# Mutations at the interface of a minibinder and a YlbF family regulator

A histidine ringed by binder side chains marks one end of the site on the target, a YlbF family regulator from Eubacteriales. The binder is a helical minibinder of 81 residues.

Target sequence: MNEVFEKARALGQAIVESAEFQNMRAMEDAAMALPEVAEQMTRYLEHKQGVEAELAKEVPDHAALADHSEQMKDAQEKLNAMDAVVRMGEARGVFSAMMSQVNQVLQFMVSGETEEGGCSGCCDGCSGCH

Starting binder sequence: MSFRELRRELRRFILSLANLDLEDPGNASAFLAEFVELYIAVDEAYRDDPEDDPETLDRLEAATAEAFERWEAFARAARRR

Predicted starting complex, target first:
């Protein structure tokens, strides 16, 4: 068995056992268990389908199209105001930051980059910076 | 650009925006609603005057460009989170 592959498995196991991953899953489960979250997600998806259906017509119904998009906006606003959805988003952000750090370490080791923070300042302003 | 071409671009973009990741709903629906309003305005102008009134076309193109600039700024900020 390739040692690189064995270490990748160990890393994957550490990630799923991490507090960051487990908290993210717990917050996701808590949000999805709430009927009001499921209700607004279903409402969002139904009106998304309405927008798609109207735009597929040669002559869309403008009132229907506008209503569908406003209903999607309202559903998303309600979701974003729910504490469980906010906590889920925060937990996802923490996990994403951990994964970003893991990826930065891997890229650093593989590419040999020596600058802290990678090419953030250099890549933006220099066509030859890679 | 014509009303027909602007309408086609807006339709394509609205459909792509509607297919963004539902797992991160952010403010994308507010932008989708704004682009739907632009599409409706362009489609109404198209139905009303197939010869593309230049003043109306210029106004709708400018409003659309401004909306895209706001969306691009939002998308850049969201990628940093």

Binder helix 1 lies against target K48, E52 and L55, and the following loop passes target Y44, N80 and R92. Helix 2 then runs from target Q76 to that histidine, H62. All structures and binding changes described here are computed predictions, not measurements. Each trial introduces mutations into the running best binder, and they are discarded unless stated otherwise.

## Helix 2 from target M72 to H62

Trial 1 combines L32→N and I40→W, and predicted affinity falls sharply relative to the starting design. Binder L32 originally rests on target S69 and M72, and I40 on target H62 and A66. The variant cannot be placed reliably, so its contacts are unknown. A polar amide beside methionine and a bulky indole between the helices are both plausible causes.

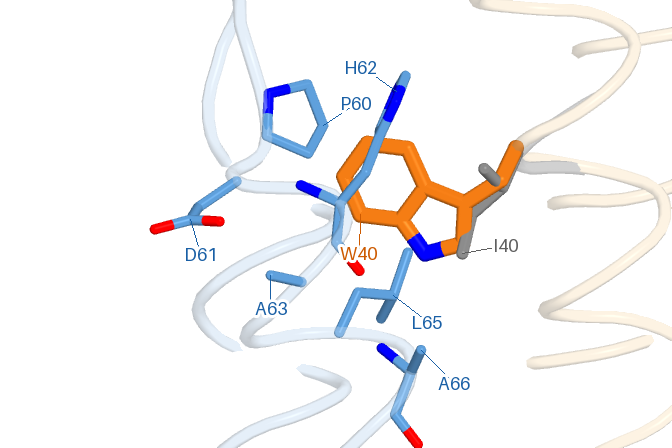
I40→W overlaid on the earlier pose, with the old side chain in gray, the new one in orange, and target residues including H62, L65 and A66 in blue. Here and below, any dashes link polar atoms that lie close in one sampled model; the text goes by what most predictions agree on, which may be fewer bonds.

Once A33→V, I40→M and R47→K are introduced in trial 2, the design is predicted to bind far more weakly. Binder V33 reaches target M72 and M40 lies against target H62, L65 and A66, while K47 loses the arginine's hydrogen bonds to target P60 and H62. The whole binder shifts, suggesting that the side chains at 33 or 40 fit poorly in the original arrangement.

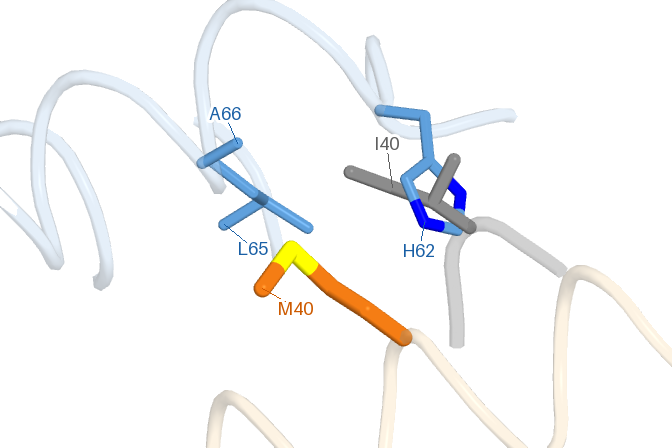
I40→M beside target H62, L65 and A66.

## Helix 1 and the start of helix 2

In trial 3, modelled binding strength with A18→Y and L32→K seems lower than for the running best. Binder Y18 adds contact with target V51 and M72, but K32 leaves target S69 and M72 to hydrogen-bond with target Y44. Binder S29 also loses its hydrogen bonds to target Q76. The ring's extra contacts apparently do not offset these losses.

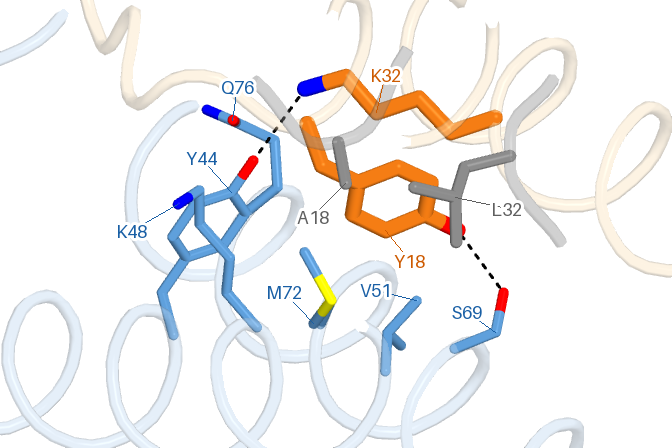
A18→Y and L32→K among target Y44, K48, V51 and M72.

For the L15→D and A30→S variant of trial 4, predicted affinity falls. Binder L15 covers target E52 and L55, whereas D15 only grazes L55, and S30 retains little of the alanine's contact with target K73. Aspartate probably suits this spot poorly, since it removes nonpolar surface and brings negative charge near a glutamate.

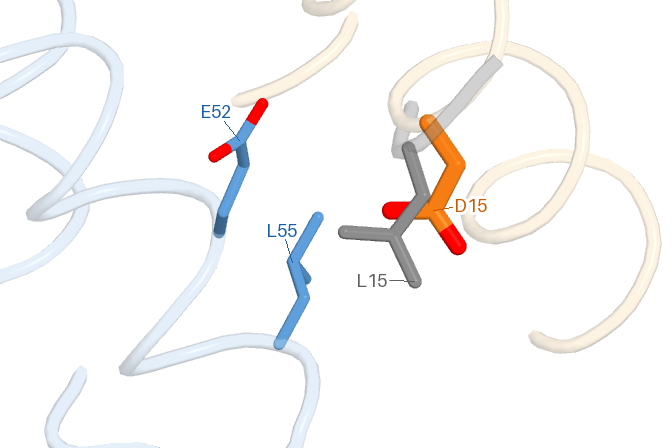
L15→D beside target E52 and L55.

With A28→P, S29→D and A30→K in trial 5, the design becomes a much weaker binder in the prediction. Binder S29 lies against target K73 and hydrogen-bonds to Q76, but D29 bonds to target Y44 instead. Neither P28 nor K30 holds a lasting contact. Losing the links to target Q76 may matter, as may proline's restriction of the backbone.

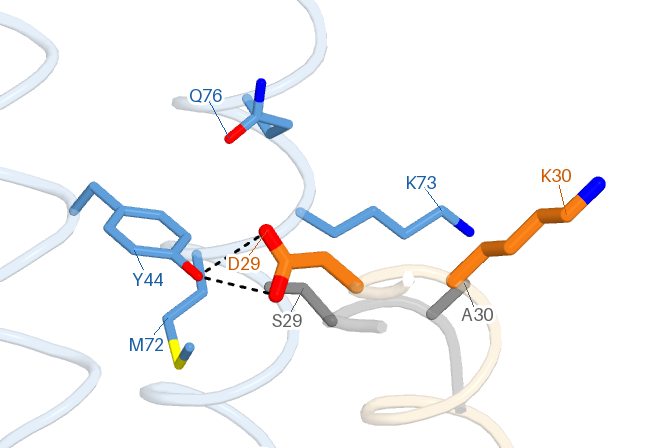
S29→D and A30→K near target Y44, M72, K73 and Q76.

## Around target K48, L55 and H62

Trial 6 pairs N19→D with E44→R, and computed binding strength seems level with the running best. Binder D19 replaces a hydrogen bond to target K48 with a salt bridge, a gain that repulsion from nearby target E52 may cancel. Binder R44 only brushes target H62, and R47 moves from target P60 and H62 to E58 and V59, suggesting an adaptable edge.

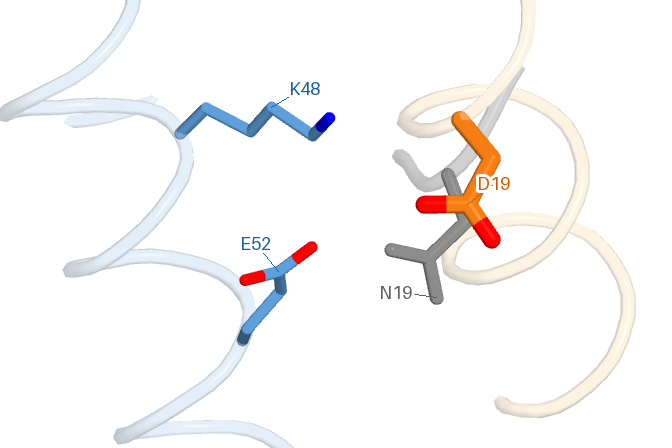
N19→D beside target K48 and E52.

For trial 7, which makes L22→A, A33→V and I40→W, predicted affinity drops steeply. In the running best, binder L22 meets target Y44, A33 sits just off target S69, E70 and K73, and I40 meets target H62 and A66. No dependable arrangement emerges for the variant. The tryptophan shared with trial 1 is a suspect, although it is never tested alone.

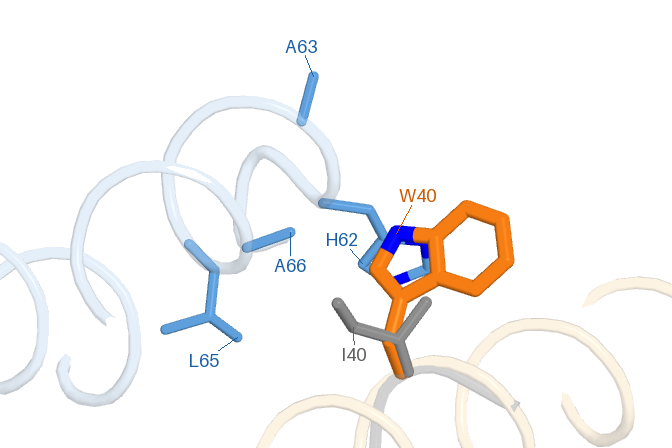
I40→W overlaid on the earlier pose, near target H62, A63, L65 and A66.

Once R11→K, N19→D and R81→V are introduced in trial 8, the design is expected to bind neither more tightly nor more weakly. Binder K11, long and positive like arginine, preserves both the packing against target L55 and the hydrogen bond to its backbone. Binder D19 again sits near the opposing charges of target K48 and E52, and position 81 has no stable contact before or after.

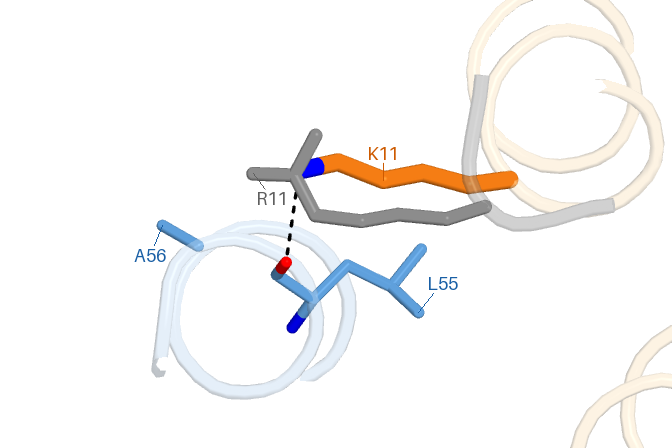
R11→K beside target L55 and A56.

In trial 9, predicted binding strength with I14→L, Y39→F and E44→K appears about the same as for the running best. Binder L14 still meets target L55, F39 still covers target L55, P60 and L65, and K44 stays against target H62. The ring at 39 therefore seems sufficient without its hydroxyl, and position 44 seems to accept either charge.

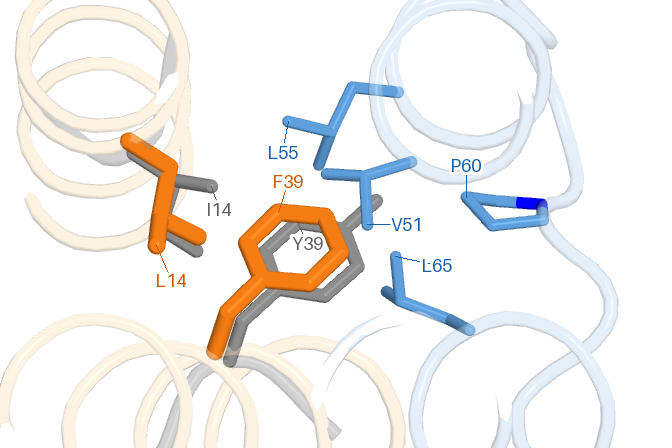
Y39→F and I14→L among target V51, L55, P60 and L65.

## The target face from L65 to Q76

For the A28→V, S29→A and L32→I variant of trial 10, predicted affinity rises. Binder V28 gains a backbone hydrogen bond to target Q76. Binder A29 gives up the serine's side-chain bond but keeps its backbone bond to Q76 and adds contact with target M72, which I32 also touches. Nonpolar packing around the methionine plausibly helps, though no single mutation can be credited. All three are carried forward in the new running best.

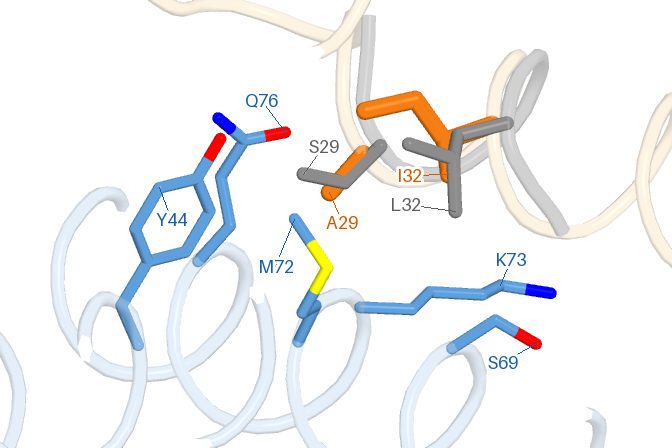
S29→A and L32→I near target S69, M72, K73 and Q76.

With V36→A and Y39→N in trial 11, the design becomes a far weaker predicted binder. Binder V36 normally sits on target L65 and S69, and Y39 spans target L55, P60 and L65. The variant's placement is uncertain, but both mutations remove hydrophobic surface, which probably leaves the target's leucines poorly covered.

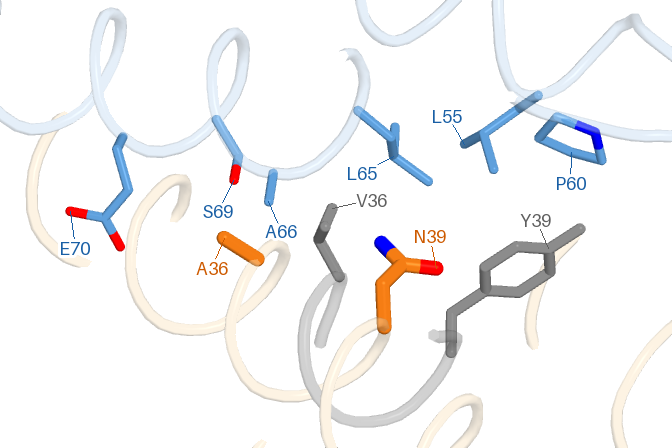
Y39→N and V36→A overlaid on the earlier pose, near target L55, P60, L65 and S69.

Trial 12 makes I14→A and A33→I, and modelled binding strength seems much lower than for the running best. Binder A14 scarcely reaches target L55, while position 33 trades target S69 for K73. The binder moves, and its G26 and V28 lose backbone hydrogen bonds to target N80 and Q76. Shrinking a side chain on one helix while enlarging one on the other may unseat the pair.

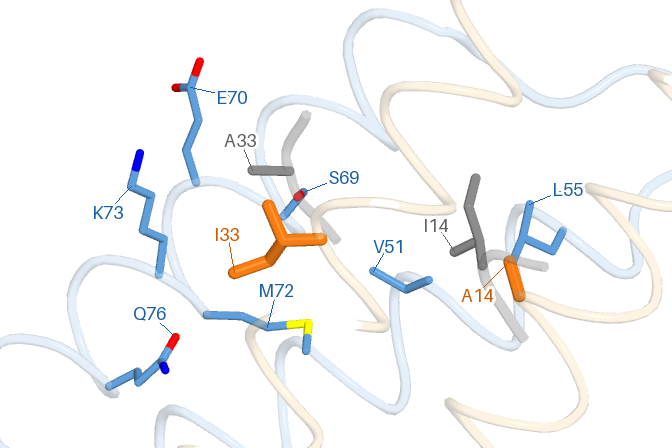
A33→I and I14→A with target L55, S69, M72 and K73.

For the N27→T and I40→H variant of trial 13, computed affinity falls heavily. In the running best, binder N27 only skims target Q76, whereas I40 nestles against target H62, L65 and A66. The variant gives no trustworthy contacts, but placing a polar ring at the well-packed position 40 is the likelier cause.

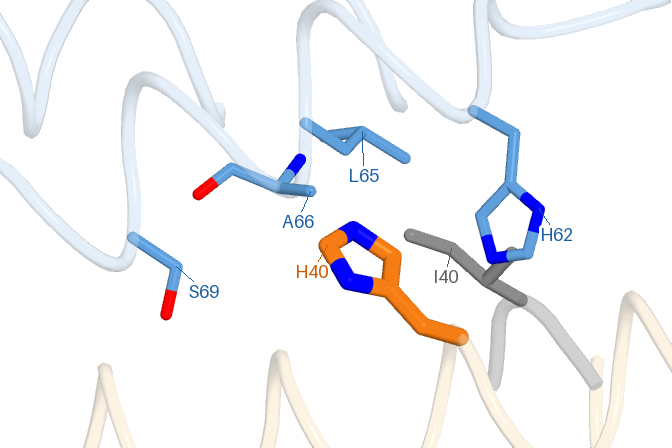
I40→H beside target H62, L65, A66 and S69.

Once V36→F and E37→H are introduced in trial 14, binding is predicted to become much weaker. Replacing binder E37 removes a negative charge near target E70, which might be expected to help. However, phenylalanine may be too large for the valine's place against target L65 and S69. Without a reliable bound structure, this remains an inference.

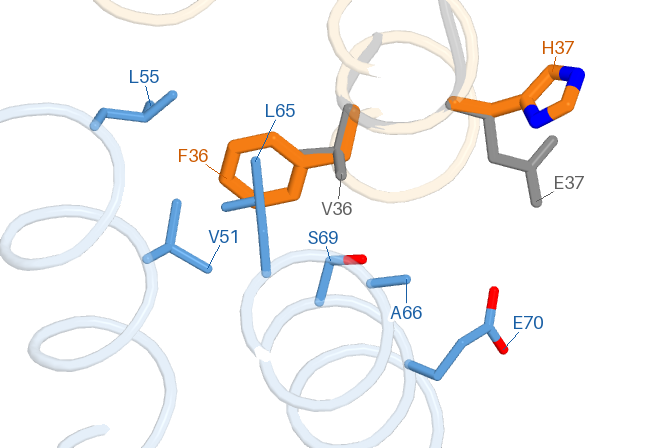
V36→F and E37→H overlaid on the earlier pose, near target L55, L65, S69 and E70.

## The binder loop and helix 2

In trial 15, predicted binding strength with P25→Y and A29→G seems level with the running best. Binder G29 loses the alanine's packing against target M72, K73 and Q76 but keeps its backbone hydrogen bond to Q76. The backbones of binder Y25 and G26 now bond to that glutamine too, perhaps compensating for the missing methyl group.

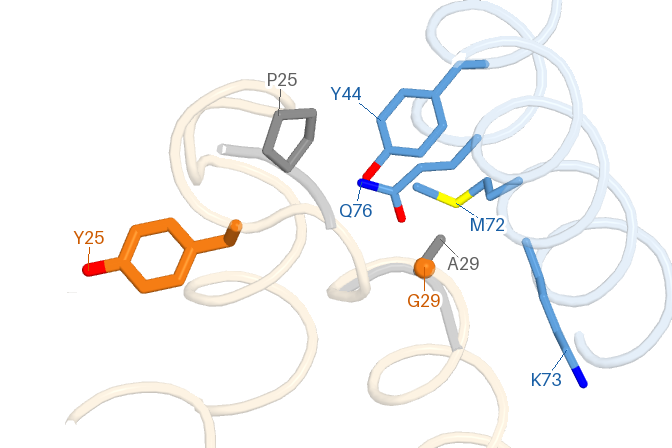
A29→G and P25→Y near target Y44, M72, K73 and Q76.

For trial 16, with A30→R, V36→A and R47→Y, expected affinity falls. Binder R30 maintains contact with target K73, but A36 hardly reaches target L65 and S69, and Y47 loses the hydrogen bonds to target P60 and H62. Those bonds also disappear in trials 6 and 9 without evident cost, so reduced packing at 36 may matter more.

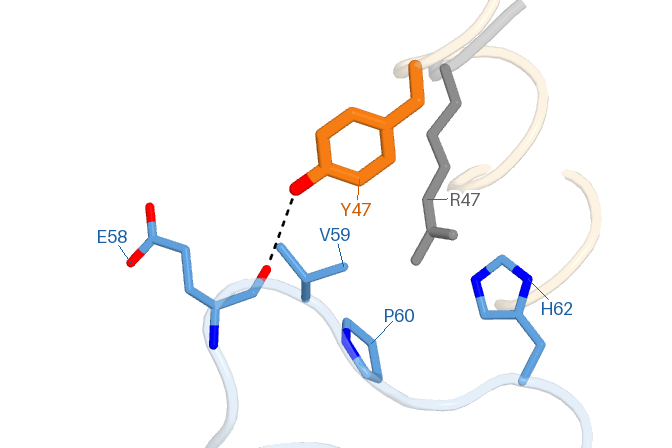
R47→Y beside target E58, V59, P60 and H62.

With A29→K and E44→T in trial 17, the modelled binder becomes far weaker. Binder K29 extends to target Y44, while G26 and V28 lose their backbone bonds to target N80 and Q76. Binder T44 keeps little contact with target H62. Since position 44 tolerates other mutations, the long lysine disturbing the neighbouring backbone is the more plausible explanation.

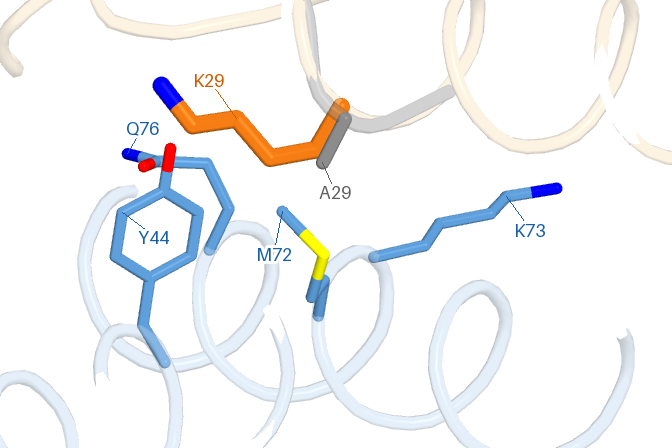
A29→K among target Y44, M72, K73 and Q76.

Trial 18 combines A29→V and A33→F, and computed binding strength appears lower than for the running best. Both side chains touch more of the target, V29 adding target Y44 and F33 adding target E70 and K73. Yet binder G26 and V28 again lose their backbone bonds, and A30 leaves target K73. The added bulk may hold the start of helix 2 away from the surface.

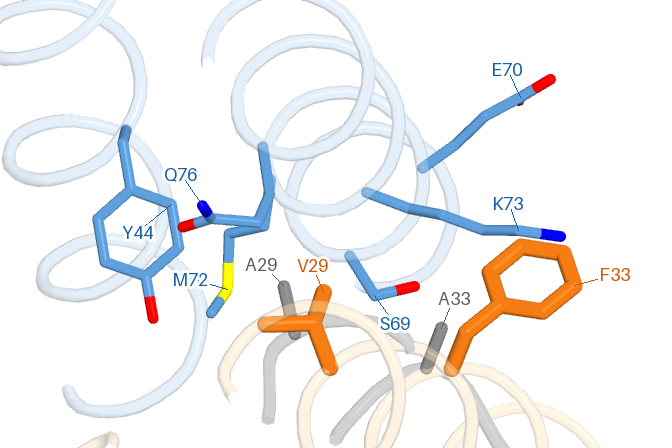
A29→V and A33→F near target Y44, S69, E70, K73 and Q76.

For the L22→P and E23→F variant of trial 19, predicted affinity rises. In the running best, binder L22 has no persistent contact and E23 only grazes target R92. Now P22 rests on target M41 and Y44 and makes a backbone hydrogen bond to Q76, while F23 settles against target M41, L79, V85 and M88. Binder D21 gains a salt bridge with target R92, and G26 a backbone bond to target Q76. The phenyl ring likely suits this hydrophobic patch, and proline may steady the loop, but their effects cannot be separated. Both mutations are kept.

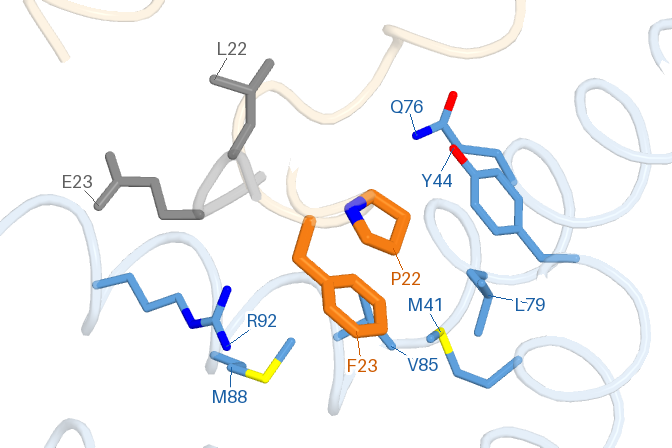
E23→F and L22→P, with the old binder overlaid on the new pose, near target M41, Y44, L79, V85 and M88.

## The complete interface

The best design overall carries L22→P, E23→F, A28→V, S29→A and L32→I. It is predicted to bind more tightly than the starting design, and its interface is modelled with confidence.

Final binder sequence: MSFRELRRELRRFILSLANLDPFDPGNVAAFIAEFVELYIAVDEAYRDDPEDDPETLDRLEAATAEAFERWEAFARAARRR

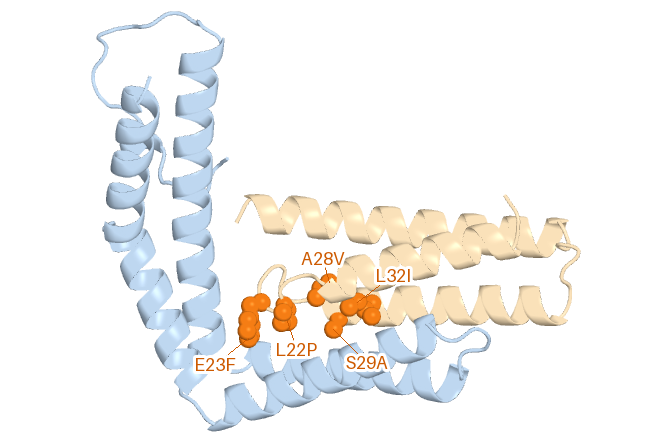
The final complex, with the target in pale blue, the binder in pale orange and the side chains that differ from the start as orange spheres.

Because every trial combines mutations, preferences at single positions are inferred. The predictions favor hydrophobic coverage along the site: binder I14 and L15 on target L55, an aromatic ring at 39 over target L55, P60 and L65, and medium aliphatic side chains at 32, 36 and 40 along target M72, L65 and H62. In the loop, they favor proline at 22 together with phenylalanine at 23, reaching the nonpolar patch around target M41. Small residues at 29 and 33 appear to let the nearby binder backbone hydrogen-bond to target Q76 and N80.

Binder positions 11, 19 and 44 accept some polar or charged replacements. The predictions disfavor polar residues at 15 and 32, smaller side chains at 14, 36 and 39, charge at 29, added bulk at 29, 33 and 36, and a longer or ring-bearing side chain at 40.